# Editing an antibody against a Roadblock/LAMTOR2 domain

The target is a Roadblock/LAMTOR2 domain-containing protein from unclassified Acidobacteriota. Its site spans helices, strands and loops, mixing hydrophobic and charged side chains.

Target sequence: MRSVLQEVLDRIPGSLGAAVVGLDGIPVEKVSARPGFSIDLASAEAIGVIKRAVASMRDRPAGDLEELSITGKSGLTVLRALGSDYYLCVVVGPDGIPGRARYEAWRAGLQLQEAIG

Starting antibody Fv: VH: EVQLVESGGALVQPGRSLRLSCAASGFNLIFNDMHWVRQAPGKGLEWVSGIRPGSIIIGYADSVKGRFTISRDNAKNSLYLQVNSLRAEDTALYYCVKRPRVDRNGKMLPGSSGYWGQGTLVTVSS VL: DIVMTQFPLSLPVTPGEPASISCRSSQSLLNSDGFNYLDWYLQKPGQSPQLLIYLASNRASGVPDRFSGSGSGTDFTLKISRVEAEDVGVYYCMQSLKLPTFGQGTRLEIK

Folding the sequences together gives this model.
């Protein structure tokens, strides 16, 4: 589990942290690339956004949310569903490449989903 | 198939300690709410302690607080209950319990039903 | 702690007839997320308990349609539309809004 998250950080230049997060916003597993970055805070904020996005997509049986990305001046966050009750949260700094981050989150998501069941 | 196998129950004297174990298979314990529930002979169910994903301990029943400690080992996919300073009233069958996983709408995820083990018996007698 | 009180404690039922078991909590079980954190379990003779109803009204996987749960806040009901011989056992309600607590149990018996 943690080794998959560490690989995500290693394969995304400028990554700050990654976590597998439950619907309560609390990470089950997490890694940070540097001491000053709070993946816990980022995870809690990300779940809040996810809940609002899912609410706006109600009654979509074939269109469940799979991925959400948030890009701003200070970096980006990629959120990828791991079933219906967990999410992969990947946070990347301002010099990150969005396409790389989304690809690596997708790749790690396949491995993590197998572990979650 | 989910399995929960409890062990470590024994006949012991008051004041002694035991470590109860629950070996889980068919799911990863770290992603699930896990609980210990006990049942004294001929009596009802009593919740003892529980642990959430992310190693968040829910708490302890007042009857065991300060004496019992819940923990888990992710590498062994096992849940534990350290039971210290045992009393006659701790005599019970101790169940390991997995709660179902539910989605945002409160619906049970497919294949993620709750499960109870068969229990391990602790008897505290002089 | 939230005290859970069940009625009746003993329930003899003729096969094919309905049965109803009540559960009252000392505090509201309705959470801010809109769910009532109340479960129903059945312990058949010689077996471990099994989940019947979760979040007050949802049937667990594999539970027959004759079982239904209802209620909100502090008052909850488990109904069996037509009791069958296999329904014999002790029924427990349990709240999980706070530190979990069980009701005393209701023993359902045929006749």
């Amino acid at each position: 589990m943690r080794s998959v998250l560490q690989e995500v950080l290693d394969r995304i230049p400028g990554s700050l942290g990654a976590a597998v997060v439950g619907l309560d916003g609390i990470p089950v597993e997490k890694v940070s690339a540097r001491p000053g970055f709070s993946i816990d805070l980022a995870s809690a904020e990300a779940i809040g956004v996810i809940k609002r996005a899912v609410a706006s997509m109600r009654d979509r049986p074939a269109g469940d949310l799979e991925e959400l990305s948030i890009t701003g001046k200070s970096g980006l966050t990629v959120l990828r569903a791991l079933g219906s009750d967990y999410y992969l949260c990947v946070v990347v700094g301002p010099d990150g490449i969005p396409g790389r981050a989304r690809y690596e989150a997708w790749r790690a998501g396949l491995q993590l989903q197998e572990a979650i069941g | 198939e989910v399995q929960l196998v409890e062990s470590g129950g024994a006949l012991v004297q008051p004041g002694r300690s035991l470590r109860l174990s629950c070996a889980a298979s068919g799911f990863n314990l770290i992603f699930n709410d896990m609980h210990w529930v006990r049942q004294a002979p001929g009596k009802g169910l009593e919740w003892v302690s529980g642990i959430r994903p992310g190693s968040i301990i829910i708490g302890y029943a007042d009857s065991v607080k300060g004496r019992f400690t819940i923990s888990r080992d992710n590498a062994k996919n096992s849940l534990y209950l350290q039971v210290n300073s045992l009393r006659a009233e701790d005599t019970a069958l101790y169940y390991c319990v997995k709660r179902p996983r539910v989605d945002r709408n409160g619906k049970m995820l497919p294949g993620s039903s709750g499960y109870w083990g068969q229990g391990t018996l602790v008897t505290v007698s002089s | 702690d939230i005290v859970m009180t069940q009625f009746p404690l003993s329930l003899p039922v003729t096969p094919g007839e309905p049965a109803s078991i009540s559960c009252r909590s000392s505090q509201s079980l309705l959470n801010s997320d809109g769910f009532n954190y109340l479960d129903w379990y059945l312990q058949k003779p010689g077996q471990s308990p099994q989940l019947l109803i979760y979040l007050a009204s949802n049937r667990a996987s594999g539970v027959p349609d004759r079982f239904s749960g209802s209620g909100s806040g502090t008052d909850f009901t488990l109904k069996i539309s037509r009791v069958e011989a296999e329904d014999v056992g002790v029924y427990y309600c349990m709240q999980s809004l706070k530190l979990p607590t069980f009701g005393q149990g209701t023993r359902l018996e045929i006749k």

All structures and binding outcomes here come from prediction, and none is measured. Numbering runs sequentially along each chain. Each round edits the incumbent, the best design so far.

## The hydrophobic contacts of CDR-H1 and CDR-H3

Problem 1. Heavy-chain Ile30 rests on target Val28 and Glu29, and heavy-chain Arg104 on target Leu23 and Val54. Isoleucine 30 to valine with arginine 104 to lysine: keep or toss?

Solution. Toss; predicted binding worsens sharply, and no reliable pose emerges. Both edits preserve chemical character but trim the side chain, perhaps loosening the fit.

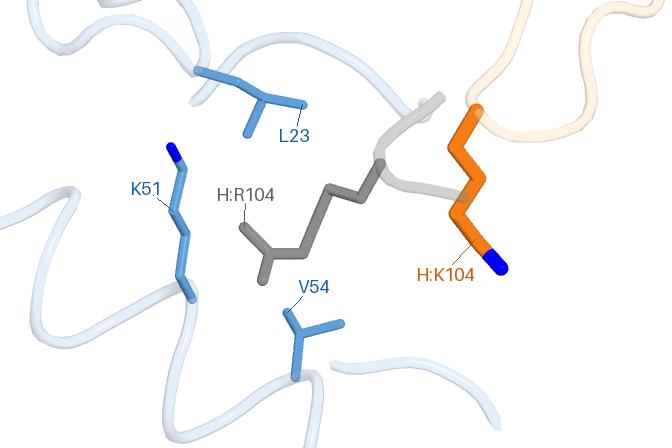
Heavy-chain arginine 104 to lysine near target Leu23, Lys51 and Val54, with the old side chain gray, the new orange and the target blue. The close-ups each come from a single predicted structure, whose polar contacts are dashed; a bond that most other predictions lack is treated as absent in the text.

Problem 2. Heavy-chain Pro53 grazes target Val28 and Tyr86, while heavy-chain Arg104 meets target Leu23 and Val54. Does proline 53 to isoleucine with arginine 104 to tyrosine enhance affinity?

Solution. No, predicted affinity is greatly diminished, and the antibody's placement becomes uncertain. Losing proline's rigidity or adding a bulky ring could be responsible.

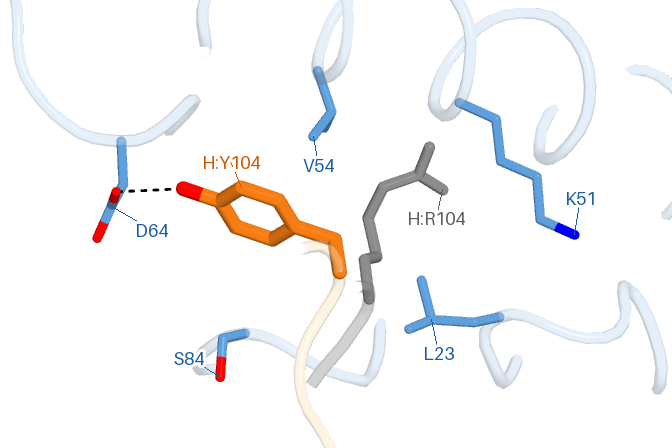
Heavy-chain arginine 104 to tyrosine near target Leu23, Lys51 and Val54.

Problem 3. Is it true that heavy-chain arginine 104 to leucine, against target Leu23 and Val54, would leave binding unaffected?

Solution. No, predicted binding rises, and this becomes the incumbent. Leucine keeps both contacts and adds target Lys51, probably suiting this largely nonpolar patch better than a charged residue. Heavy-chain Asp103 now meets target Ser84, and heavy-chain Asn105 hydrogen-bonds to target Arg58, although heavy-chain Ile30 leaves target Glu29.

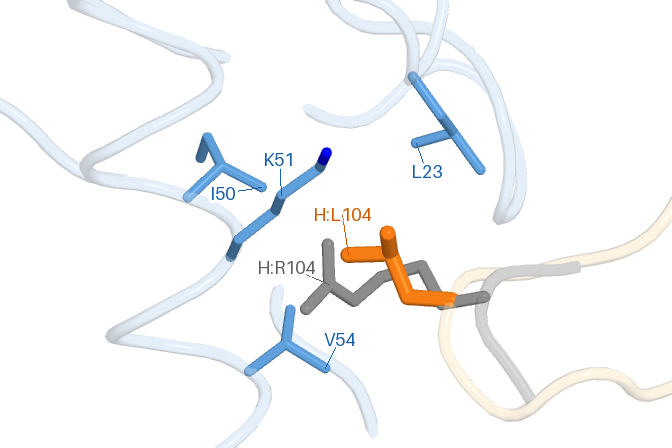
Heavy-chain arginine 104 to leucine near target Leu23, Ile50, Lys51 and Val54.

Problem 4. Heavy-chain Phe31 nestles among target Met1, Val28, Tyr86 and Ile116, its backbone hydrogen-bonding to that tyrosine. Heavy-chain Leu104 covers target Leu23, Lys51 and Val54. What does phenylalanine 31 to tyrosine with leucine 104 to phenylalanine do to affinity?

Solution. It lowers predicted affinity steeply, leaving no convincing pose. A hydroxyl may be costly in the first hydrophobic patch, or a ring too large for the second.

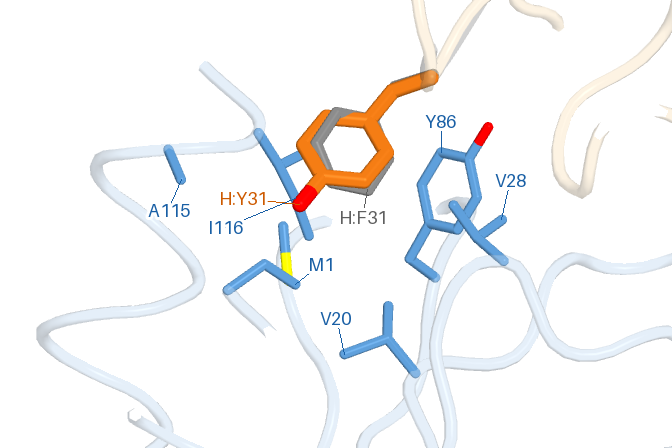
Heavy-chain phenylalanine 31 to tyrosine, overlaid on the earlier pose, near target Met1, Val28, Tyr86 and Ile116.

Problem 5. Heavy-chain Asn28 hydrogen-bonds to the backbone of target Ala115, and heavy-chain Asn32 brushes target Tyr86. Would asparagine 28 to serine with asparagine 32 to glycine outcompete the incumbent?

Solution. No, it is predicted to lose badly. The serine touches target Ala115 without the hydrogen bond. Heavy-chain Phe31 gains target Val20, but heavy-chain Arg101 loses its bond to the backbone of target Ile116. The lost bonds may outweigh the added packing.

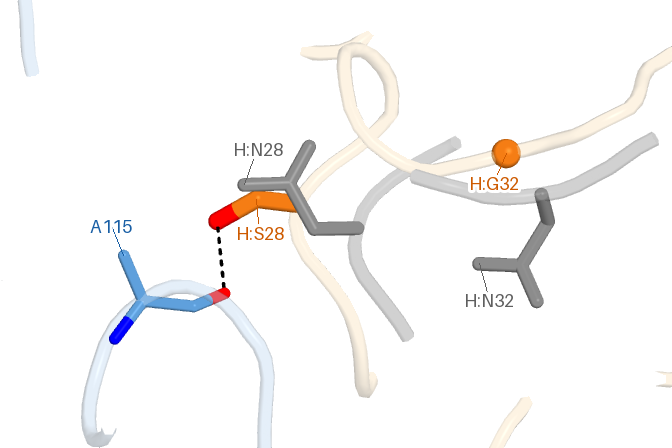
Heavy-chain asparagine 28 to serine and asparagine 32 to glycine, with target Ala115.

## Along CDR-H3 and across to CDR-H1

Problem 6. Heavy-chain Asp103 lies against target Ser84. Aspartate 103 to histidine: keep or toss?

Solution. Toss; modelled binding is far worse. Histidine retains the contact, while heavy-chain Asn105 loses its hydrogen bond to target Arg58. That alone hardly explains the drop; aspartate may help shape the loop.

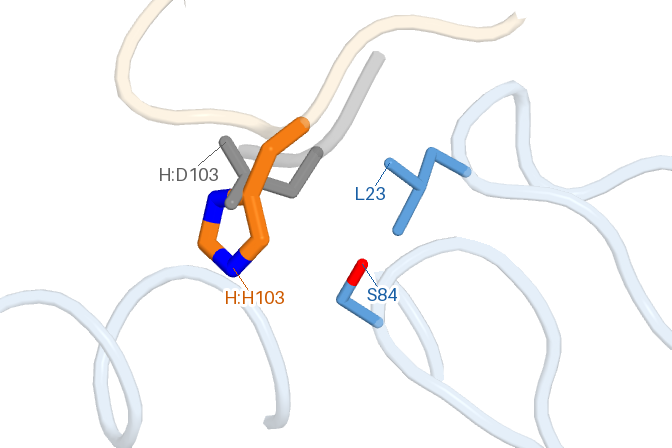
Heavy-chain aspartate 103 to histidine near target Leu23 and Ser84.

Problem 7. Heavy-chain Val102 skims target Leu23 and Asp85, and heavy-chain Asn105 hydrogen-bonds to target Arg58. Does valine 102 to tyrosine with asparagine 105 to leucine enhance affinity?

Solution. No, predicted affinity is comparable, so the incumbent stays. Tyrosine skims the same residues, and leucine only just reaches target Arg58, suggesting that the hydrogen bond is dispensable.

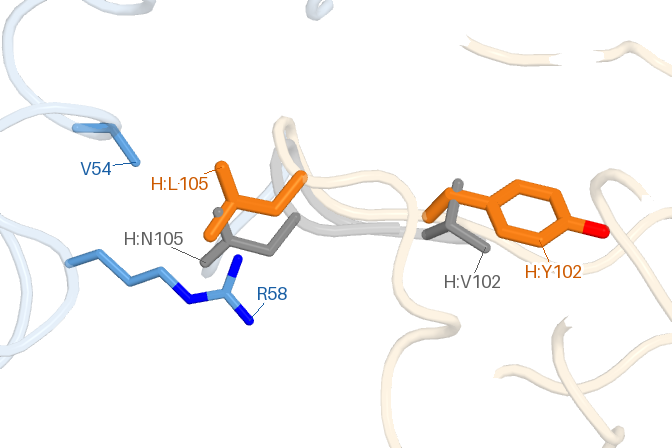
Heavy-chain valine 102 to tyrosine and asparagine 105 to leucine, with target Val54 and Arg58.

Problem 8. Heavy-chain Ile30 contacts target Val28. Heavy-chain Arg101 forms a salt bridge with target Asp85 and a hydrogen bond to the backbone of target Ile116. Is it true that isoleucine 30 to methionine with arginine 101 to asparagine would leave binding unaffected?

Solution. No, predicted binding drops heavily, with no dependable pose. Short, neutral asparagine cannot replace the salt bridge, a plausible cause, though methionine may contribute.

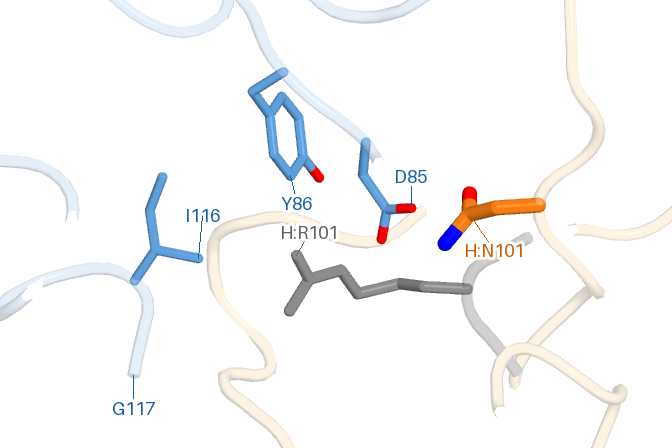
Heavy-chain arginine 101 to asparagine near target Asp85, Tyr86 and Ile116.

Problem 9. Heavy-chain Leu104 sits against target Leu23, Lys51 and Val54. What does leucine 104 to alanine do to affinity?

Solution. It lowers predicted affinity. Alanine keeps target Leu23 and Val54 but misses Lys51, so it probably underfills the patch.

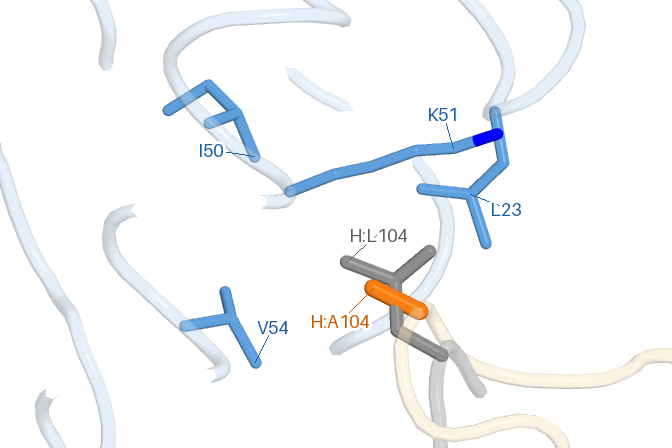
Heavy-chain leucine 104 to alanine near target Leu23, Lys51 and Val54.

Problem 10. Heavy-chain Arg101 holds target Asp85 and Ile116, and heavy-chain Leu104 touches target Leu23, Lys51 and Val54. Would arginine 101 to histidine with leucine 104 to tyrosine outcompete the incumbent?

Solution. No, it is expected to lose by a wide margin, and its pose is unresolved. Histidine lacks arginine's reach and steady charge, and tyrosine may fit poorly; either could matter.

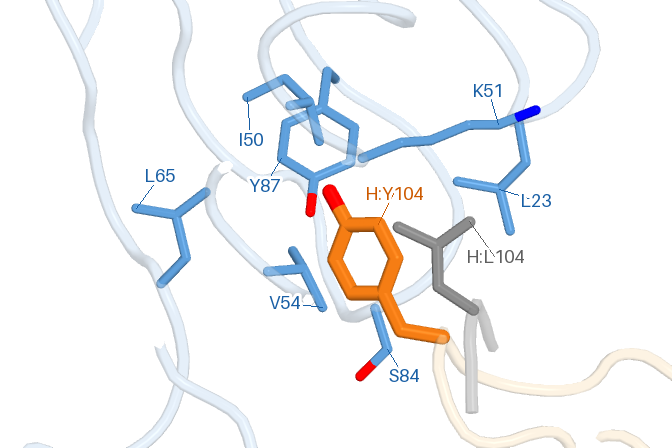
Heavy-chain leucine 104 to tyrosine, overlaid on the earlier pose, near target Leu23, Lys51 and Val54.

Problem 11. Heavy-chain arginine 101 to tyrosine alone, replacing the partner of target Asp85 and Ile116: keep or toss?

Solution. Toss; computed binding worsens greatly, with no trustworthy pose. This round isolates the position, suggesting that arginine's charge and reach anchor the interface.

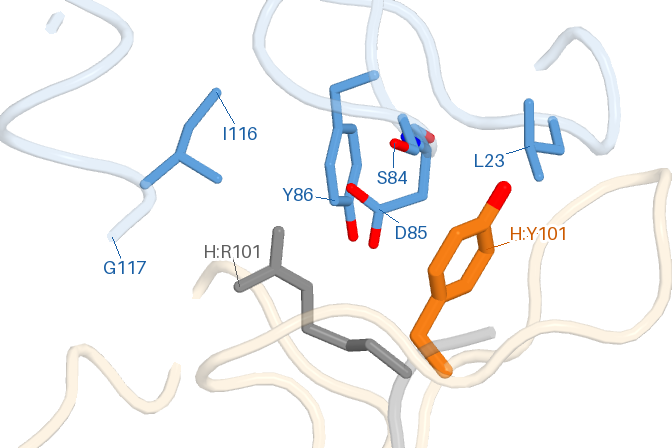
Heavy-chain arginine 101 to tyrosine, overlaid on the earlier pose, near target Asp85, Tyr86 and Ile116.

Problem 12. Heavy-chain Ile30 touches target Val28, and heavy-chain Leu109 rests on target Ser84 and Asp85. Does isoleucine 30 to leucine with leucine 109 to isoleucine enhance affinity?

Solution. Yes, predicted affinity is enhanced, and both edits join the incumbent. Heavy-chain Leu30 reaches target Glu29 as well as Val28, while heavy-chain Ile109 keeps only target Asp85. Altered branching may improve the fit, but neither edit can be credited alone.

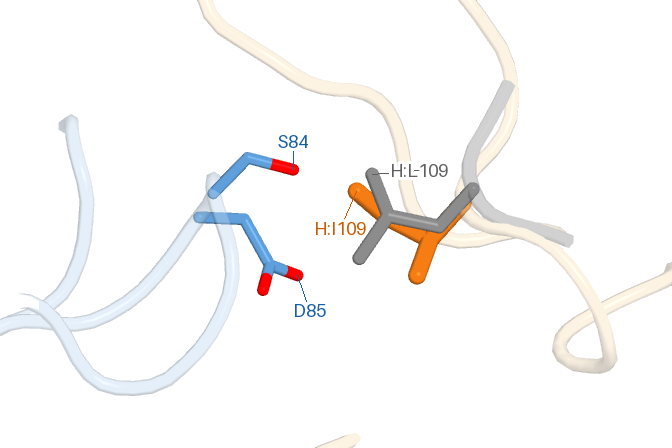
Heavy-chain leucine 109 to isoleucine near target Ser84 and Asp85.

Problem 13. Heavy-chain Asn28 bonds to the backbone of target Ala115, and heavy-chain Leu104 covers target Leu23, Lys51 and Val54. Is it true that asparagine 28 to histidine with leucine 104 to tyrosine would leave binding unaffected?

Solution. No, predicted binding falls sharply. Histidine preserves the hydrogen bond, but tyrosine keeps only target Val54, trading Leu23 and Lys51 for Arg58. That makes the tyrosine the likelier cause, though it is not tested alone.

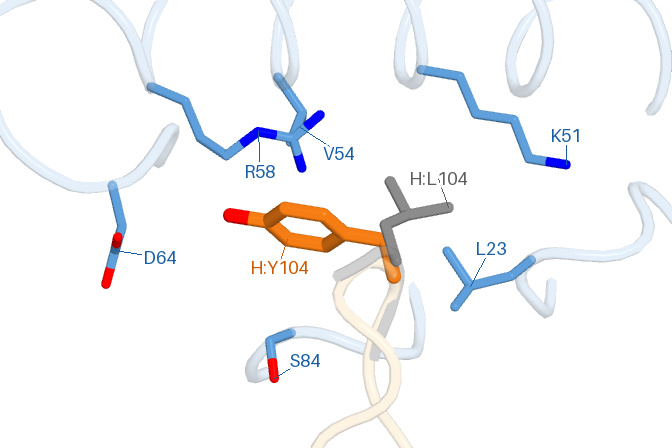
Heavy-chain leucine 104 to tyrosine near target Leu23, Lys51, Val54 and Arg58.

## Polar positions around the heavy-chain loops

Problem 14. Heavy-chain Asp33 has no lasting contact with the target. What does aspartate 33 to threonine do to affinity?

Solution. Nothing meaningful; predicted affinity holds steady, and the incumbent stays. Threonine also makes no consistent contact, which probably explains the tolerance.

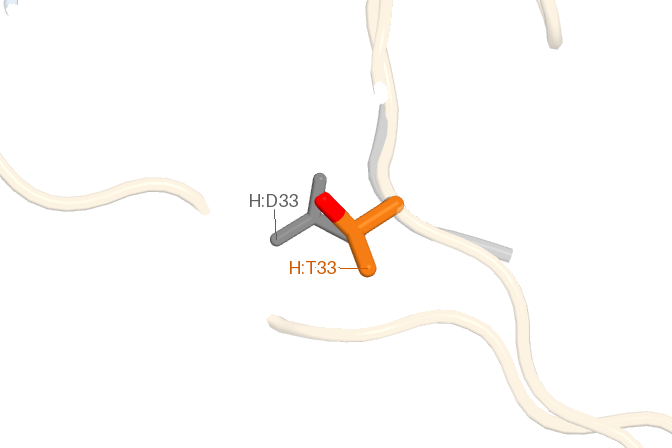
Heavy-chain aspartate 33 to threonine, with no target residue close enough to draw.

Problem 15. Heavy-chain Asn32 lightly touches target Tyr86. Would asparagine 32 to tyrosine outcompete the incumbent?

Solution. No, it is predicted to fall far behind. The ring merely grazes target Tyr86 and Ile116, and heavy-chain Arg101 loses its bond to the latter's backbone. The added bulk may disturb that anchor.

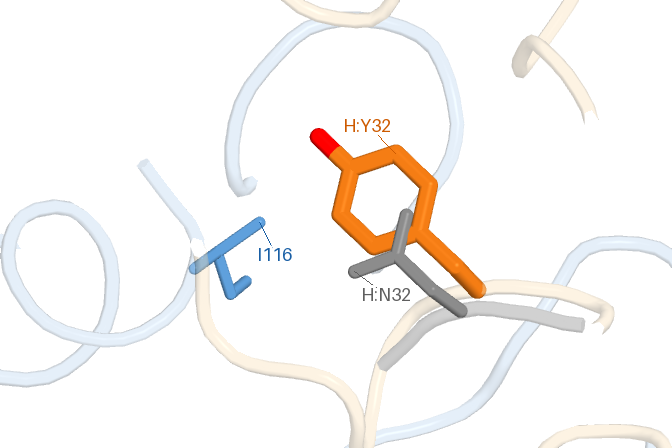
Heavy-chain asparagine 32 to tyrosine near target Ile116.

Problem 16. Heavy-chain Arg52, in CDR-H2, forms a salt bridge with target Asp24. Arginine 52 to asparagine: keep or toss?

Solution. Toss; predicted binding is much weaker. Asparagine finds no stable partner and the pose shifts. Heavy-chain Leu30 loses target Glu29, and heavy-chain Arg101 loses its bond to target Ile116. The salt bridge probably helps orient the antibody.

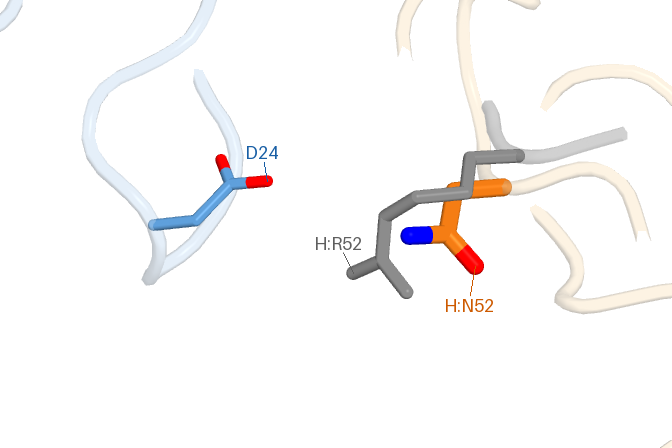
Heavy-chain arginine 52 to asparagine near target Asp24.

Problem 17. Heavy-chain Asp33 lacks a steady target partner, and heavy-chain Asn105 hydrogen-bonds to target Arg58. Does aspartate 33 to threonine with asparagine 105 to arginine enhance affinity?

Solution. Yes, predicted affinity is enhanced, and both edits are kept. The new arginine lies against target Arg58 despite their like charges, so the contacts do not readily explain the gain. Threonine alone is neutral in round 14, which points to the arginine or the combination.

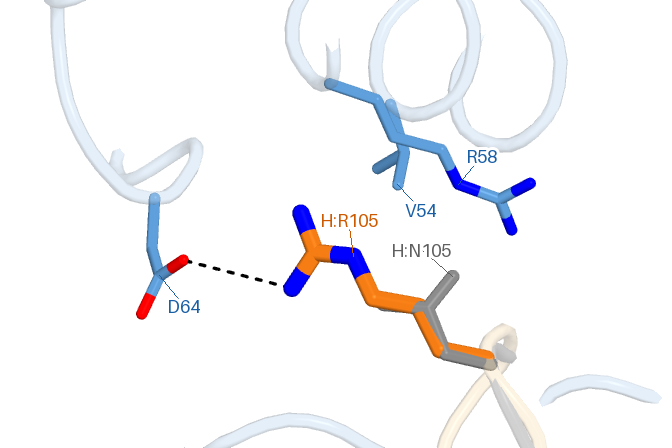
Heavy-chain asparagine 105 to arginine near target Val54, Arg58 and Asp64.

## The whole interface

The best design comes from round 17 and carries heavy-chain Leu30, Thr33, Leu104, Arg105 and Ile109, with the light-chain sequence unchanged. Its interface is confidently modelled, and it is predicted to bind far better than the start.

Final design: VH: EVQLVESGGALVQPGRSLRLSCAASGFNLLFNTMHWVRQAPGKGLEWVSGIRPGSIIIGYADSVKGRFTISRDNAKNSLYLQVNSLRAEDTALYYCVKRPRVDLRGKMIPGSSGYWGQGTLVTVSS VL: DIVMTQFPLSLPVTPGEPASISCRSSQSLLNSDGFNYLDWYLQKPGQSPQLLIYLASNRASGVPDRFSGSGSGTDFTLKISRVEAEDVGVYYCMQSLKLPTFGQGTRLEIK

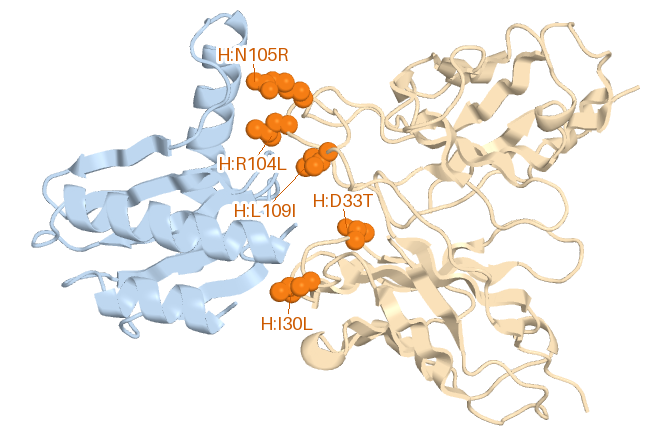
The final complex, with the target pale blue, the binder pale orange and side chains that differ from the start as orange spheres.

The predictions favor arginines at heavy-chain positions 52 and 101, paired with target Asp24 and Asp85. They also favor closely fitted hydrophobic side chains: heavy-chain Phe31 among target Met1, Val28, Tyr86 and Ile116, and heavy-chain Leu104 on target Leu23, Lys51 and Val54. Heavy-chain Leu30 and Ile109 are favored as a pair, as are Thr33 and Arg105. Heavy-chain Asn28, Asn32 and Asp103 appear best retained.

On the heavy chain, the predictions argue against replacing Arg52 or Arg101, placing a large ring at 32, or shrinking 104 to alanine. Aromatic residues at 104 also look best avoided, though that evidence comes only from paired edits.